# Designing a nanobody against a nuclear transport factor 2 family protein

The target, from a Planctomycetota bacterium, possibly one domain of the protein: MSISRETLQRYLDVHNAAIDAGDFAALVQLFAPDGELHFVGIDFGPFAGRDAIAAAFRERPPINKLALTSVTADGNKATAVYATAENPGERAGTLVLTTDDELIRRLTISVIKRPTDG

The starting nanobody, 124 residues long: QVQLQESGGGLVQAGGSLRLSCAASGRTKSLGSMGWFRQAPGKEREFVAAVLFLFNYPYYADSVKGRFTISRDNAKNTVFLQMNSLKPEDTAVYYCAGSRSSDTLRGPGDYDYWGKGTQVTVSS

Structure prediction before any mutation:
Amino acid sequence: MSISRETLQRYLDVHNAAIDAGDFAALVQLFAPDGELHFVGIDFGPFAGRDAIAAAFRERPPINKLALTSVTADGNKATAVYATAENPGERAGTLVLTTDDELIRRLTISVIKRPTDG
Amino acid sequence: QVQLQESGGGLVQAGGSLRLSCAASGRTKSLGSMGWFRQAPGKEREFVAAVLFLFNYPYYADSVKGRFTISRDNAKNTVFLQMNSLKPEDTAVYYCAGSRSSDTLRGPGDYDYWGKGTQVTVSS
């Protein structure tokens, strides 16, 4: 099991627990002190450093718990497709995570646009 | 599976304010977003504002930016639209809409659930 795969799973577990607790301090601590949080598909961020990341979660606290639907990991990089836990058949986007030791160096959260031809 | 009920519409003078509410019931945890559309007589239903639940991310049509604020009460499955500095051109039926998708959707065809609508009339 790669460090990046274990770190991604820890991110998901702490993320979902933080929603129940209403407190994201433990989630922020998973990032390296100068780690980065990036979003693709919405106009938010990027955020560099724990203080900025903490402020981001205070400004826009996640509401939906997440579930991973696929994971590919190799060494210090993991990529996953995610859905909300209550709607696992609807892919919500991708997560790309890189690690420095057991800490998150960079997390990129992407929103997958729904096809509009329907 | 999701029912949406609007409230808060009415008559207000130009420059005034109204607060719309939309209560969701049923399988509300399956929602990825909720928002508001409006339709004036003789016009197409147009996007007003929505919140993407995944990141608690609000987004707006350009015509209402700075005047309208969308917010969510997590505990009550309710979304609010605070409408300030109202103009006669804001007169419309306002519809609450919800989608299972976790995307920043602006088209009425992208939304799965709809309320009955509430009339907002802004007089000069």

The site on the target combines a hydrophobic patch on the strands (F39, Y82, I109, V111) with loops that include I42–D43, R60–N64, E86–R91 and I112–P115. Numbering runs sequentially along each chain and follows no antibody scheme.

All structures and binding changes here come from computational prediction, with no laboratory measurement. Each design makes one mutation in the incumbent, the best nanobody so far, and is compared with it.

## Design 1

What does T104->A do in CDR3?

Result: It is expected to reduce affinity. The threonine only grazes the target's G41, I42 and K113, yet with alanine the complex cannot be modelled reliably. The branched side chain may help hold the loop in shape.

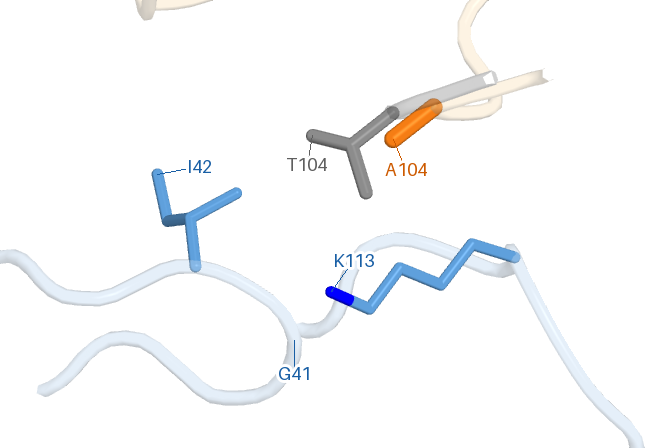
T104->A near target G41, I42 and K113, with the old side chain gray, the new one orange and target residues blue. Only one of the repeated predictions is pictured each time, with dashes for its possible hydrogen bonds; the text goes by what most predictions agree on, which may be fewer bonds.

## Design 2

How does S99->H, near the start of CDR3, fare?

Result: The mutation is predicted to be neutral. Neither serine nor the larger histidine makes lasting contact with the target, and the incumbent stays.

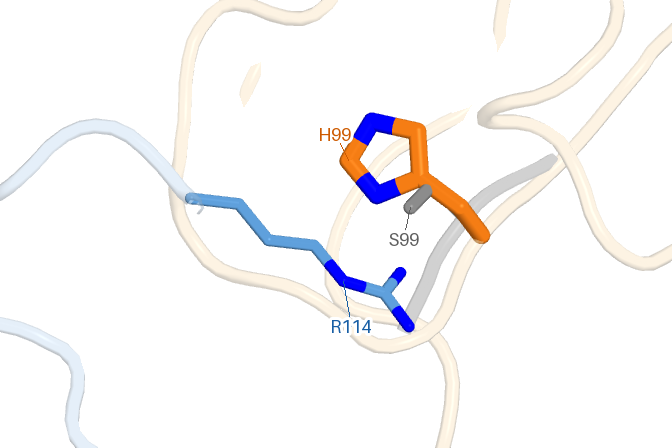
S99->H with target R114.

## Design 3

What follows from Y57->K in CDR2?

Result: Binding is predicted to diminish sharply. The tyrosine rests against the target's I42, D43 and R60 and hydrogen-bonds to the D43 backbone. With lysine, no dependable binding mode emerges. Losing the broad ring and placing a positive charge near R60 probably both hurt.

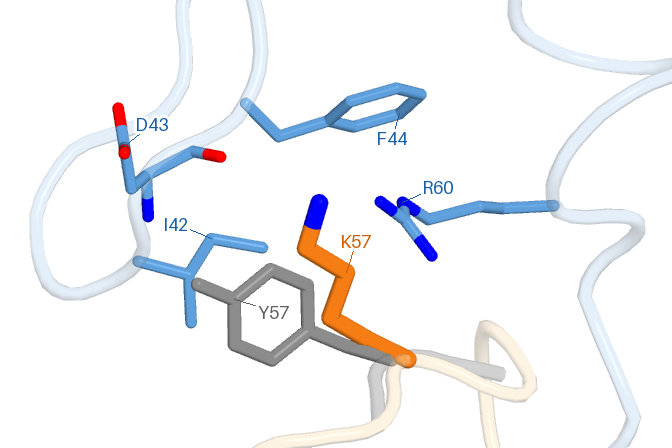
Y57->K laid onto the earlier design's pose, with target I42, D43, F44 and R60.

## Design 4

What is the effect of L105->F in CDR3?

Result: Affinity is expected to stay about the same. The leucine has no persistent contact, whereas phenylalanine lies against target R114, and binder D103 gains a hydrogen bond to the target's K113 backbone. Extra contacts need not mean a better design, and the mutation is dropped.

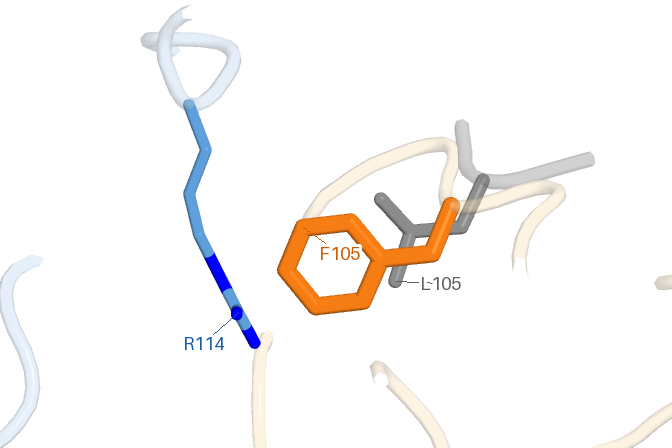
L105->F with target R114.

## Design 5

How does S30->N in CDR1 compare?

Result: It is predicted to be deleterious. The serine just brushes the target's E86 and N87, and asparagine leaves the nanobody's placement uncertain. Space may be limited here, though such light contacts do not settle the cause.

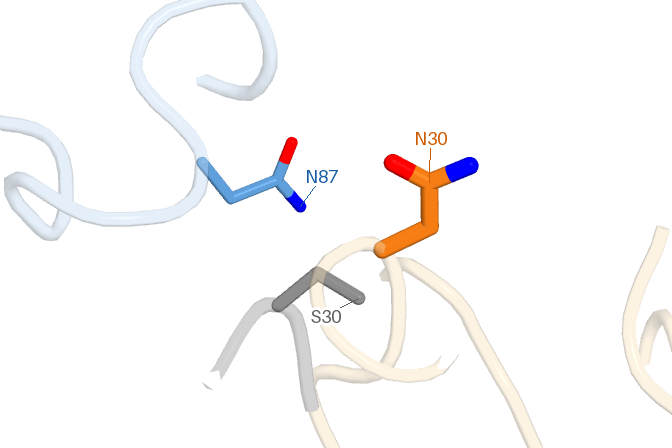
S30->N with target N87.

## Design 6

What happens with L54->F in CDR2?

Result: This mutation is expected to reduce affinity greatly. The leucine sits against target Y82 while its backbone hydrogen-bonds to target N64. Phenylalanine yields no trustworthy model of the complex. Both residues are hydrophobic, so the likely problem is fitting a larger, rigid ring into the leucine's space.

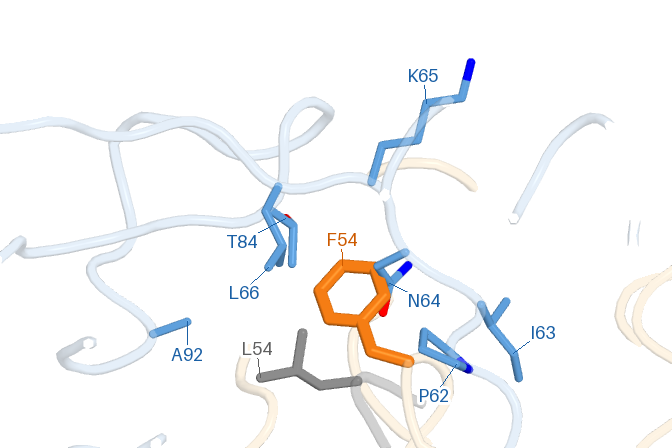
L54->F laid onto the earlier design's pose, with target P62–L66, T84 and A92.

## Design 7

What does S30->G do in CDR1?

Result: The predicted effect is neutral, so the serine stays. Glycine keeps a faint contact with target N87 and loses the one with E86. Together with design 5, this suggests that the hydroxyl is dispensable and that small size matters more.

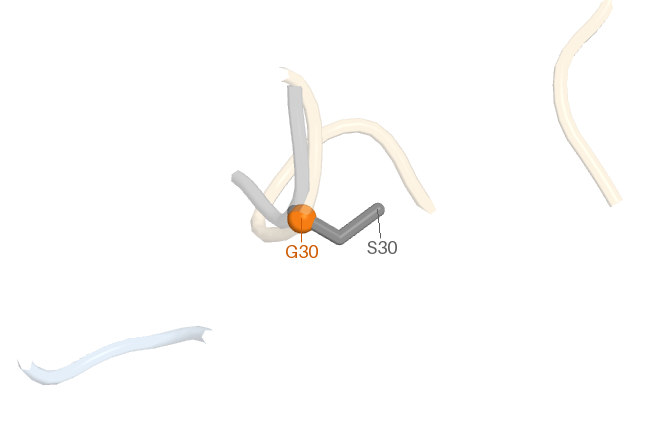
S30->G, with no target residue close enough to be drawn.

## Design 8

How does S99->T fare in CDR3?

Result: It is predicted to boost binding, and this design becomes the incumbent. Like serine and histidine, threonine makes no sustained contact with the target, so contacts do not explain the gain. An indirect effect on the loop's shape is possible.

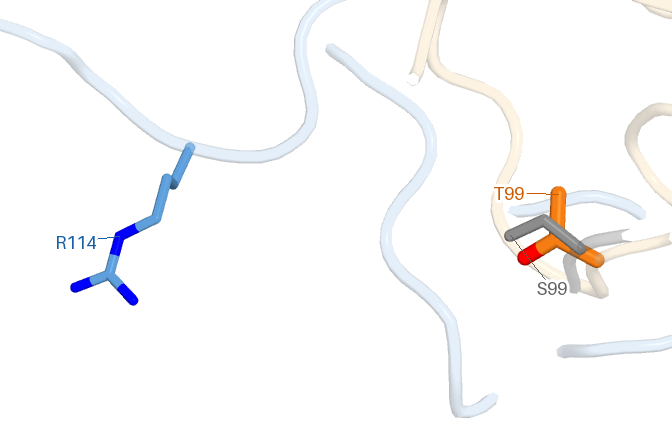
S99->T with target R114.

## Design 9

What comes of K29->S in CDR1?

Result: Binding is predicted to diminish. Both residues touch target E86, but serine lacks the positive charge that complements a glutamate. Binder N56 also loses its packing against the target's R60 and I63, so the cost may extend beyond the mutated position.

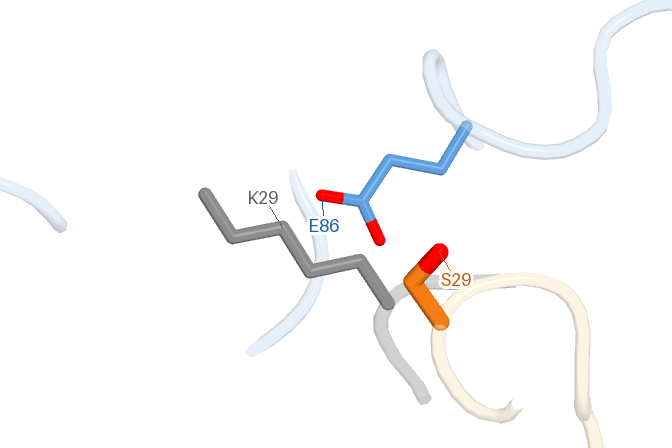
K29->S with target E86.

## Design 10

What is the effect of T104->I in CDR3?

Result: Little change in affinity is expected, and threonine is retained. Isoleucine turns a glancing contact with target I42 into real packing. Meanwhile, binder D103 gains a salt bridge to target R114 but stops packing against K113. Since isoleucine is tolerated and alanine is not, branching or bulk seems more important here than the hydroxyl.

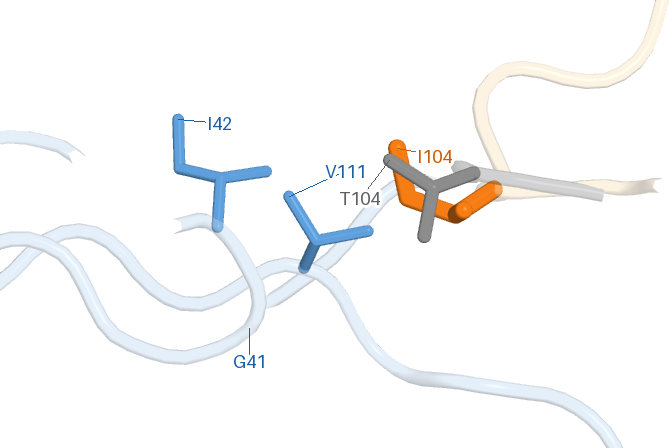
T104->I with target G41, I42 and V111.

## Design 11

How does F53->G in CDR2 compare?

Result: It is expected to enhance affinity, and it joins T99 in the new incumbent. The ring's packing against target I63 disappears, but the backbone-to-backbone hydrogen bond with that residue survives. Binder N74, in the framework, now contacts I63, and binder N56 gains a hydrogen bond to the target's P61 backbone, although binder S102 leaves target A92. Removing the side chain plausibly lets the nanobody settle more closely against this target loop.

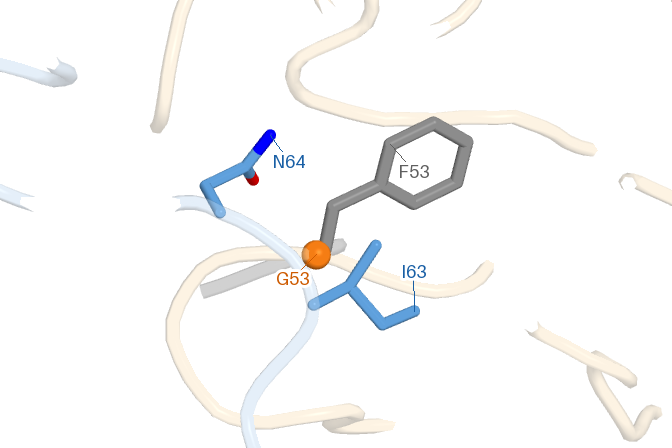
F53->G with target I63 and N64.

## Design 12

What does N56->Y do in CDR2?

Result: It is predicted to be strongly deleterious. The asparagine nestles against the target's R60 and I63, hydrogen-bonding to R60 through its own backbone and to the P61 backbone through its side chain. The tyrosine variant has no convincing docked arrangement, perhaps because its ring cannot reproduce that compact, polar fit.

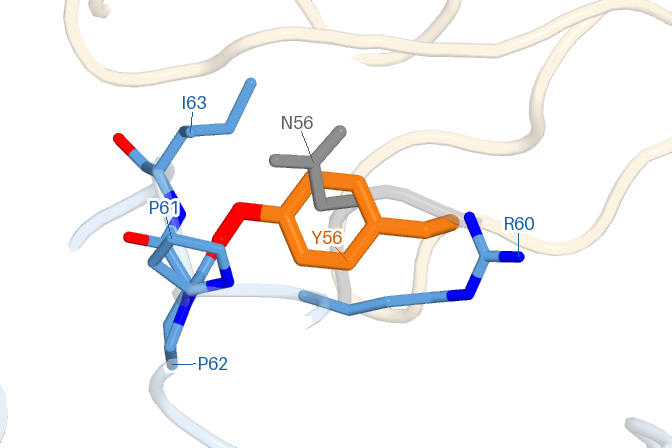
N56->Y with target R60, P61, P62 and I63.

## Design 13

And what about N56->F?

Result: Affinity is again expected to fall steeply. Phenylalanine makes backbone hydrogen bonds with the target's R60 and P61 and packs against P61, but the side-chain hydrogen bond and the I63 contact are gone. Binder F55 loses target I42 and V111, and binder R27 loses its salt bridge to target E86. New contacts from binder D103 to target I112 and K113 do not compensate. A large ring here appears to disturb the neighbouring hydrophobic fit.

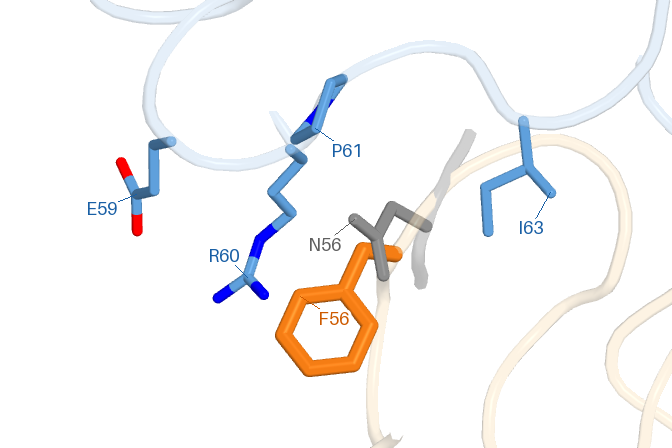
N56->F with target E59, R60, P61 and I63.

## Design 14

What follows from F55->K in CDR2?

Result: The mutation is predicted to diminish binding severely. The phenylalanine packs among the target's F39, I42, I109 and V111, and with lysine the prediction finds no reliable placement. Burying a charge among these nonpolar side chains would be costly, as would losing the ring.

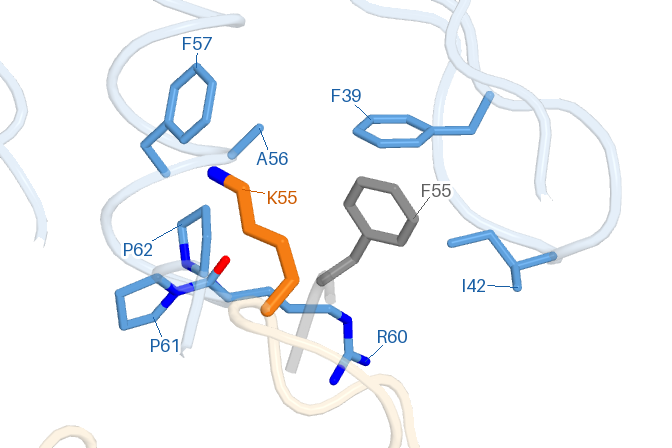
F55->K laid onto the earlier design's pose, with target residues including F39, I42, F57 and P62.

## Design 15

How does G53->I fare in CDR2?

Result: A large reduction in affinity is expected. Glycine's backbone hydrogen bond to target I63 gives way to marginal contacts with I63 and N64. Binder L54 gains packing against N64, but CDR1 loses three links to the target: the R27 salt bridge to E86 and the backbone hydrogen bonds from S30 to N87 and from L31 to N64. Phenylalanine preserves the I63 bond in the earlier designs, so isoleucine's branching next to the backbone may matter beyond size alone.

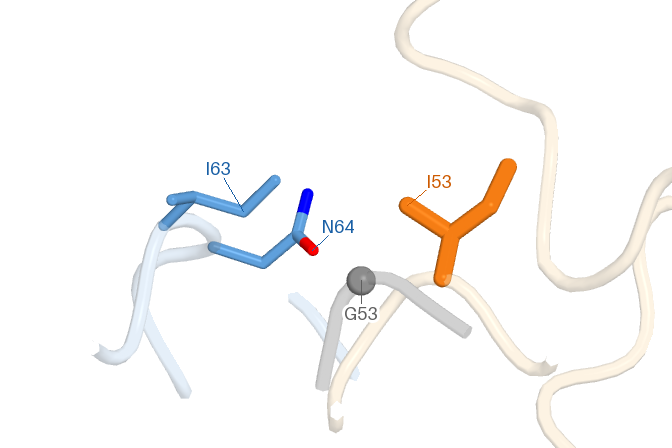
G53->I with target I63 and N64.

## Design 16

What is the effect of D103->Y in CDR3?

Result: It is predicted to boost binding greatly, and this design becomes the incumbent. The aspartate packs only against target K113. Tyrosine reaches E90 and the whole stretch from I112 to P115, and hydrogen-bonds to the R91 backbone. Its binder neighbours join in: S102 hydrogen-bonds to target E90, and T104 pairs backbones with target K113. The R27–E86 salt bridge, the S30–N87 hydrogen bond and the F55–I42 contact are lost. A broad ring with a polar tip seems to suit these loops better than a short acid, despite their positive residues.

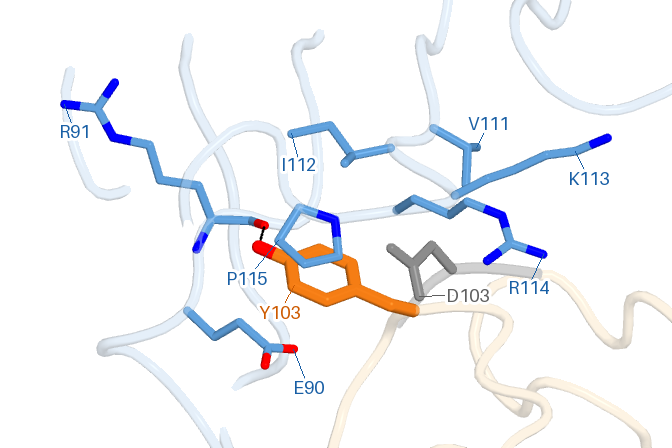
D103->Y with target E90, R91 and V111–P115.

## The best design

Design 16 is the best overall, carrying F53->G, S99->T and D103->Y. Its interface is modelled with confidence, and it is expected to bind far more strongly than the starting nanobody.

Its sequence: QVQLQESGGGLVQAGGSLRLSCAASGRTKSLGSMGWFRQAPGKEREFVAAVLGLFNYPYYADSVKGRFTISRDNAKNTVFLQMNSLKPEDTAVYYCAGTRSSYTLRGPGDYDYWGKGTQVTVSS

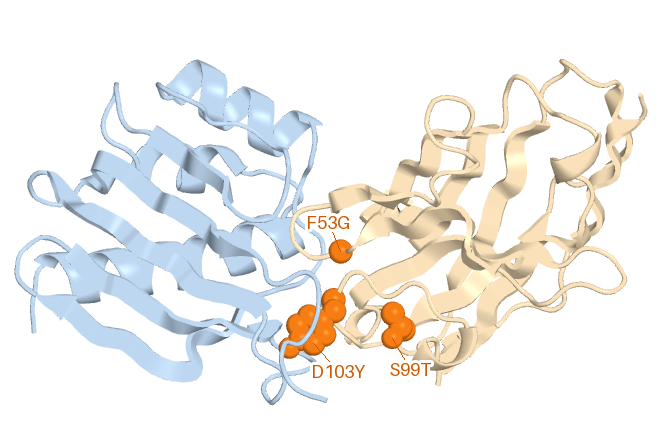
The final complex, with the target pale blue, the binder pale orange and side chains that differ from the start as orange spheres.

## What this target wants from a binder

The predictions favor an interface carried by CDR2 and CDR3. In CDR2, they favor glycine at 53 for backbone pairing with the target's I63 and N64, leucine at 54 against Y82, and phenylalanine at 55 on the hydrophobic patch. Position 56 suits a compact asparagine that bonds to the target's P61 backbone, and 57 suits tyrosine against I42.

In CDR3, they favor tyrosine at 103, spanning the target's E90–R91 and I112–P115 loops, with a branched residue at 104 and, for unclear reasons, threonine at 99. In CDR1, they prefer lysine at 29 beside target E86 and a small residue at 30.

The changes they disfavor most are lysine at 55 or 57, aromatic rings at 54 or 56, and isoleucine at 53. Serine at 29, asparagine at 30 and alanine at 104 carry smaller predicted costs.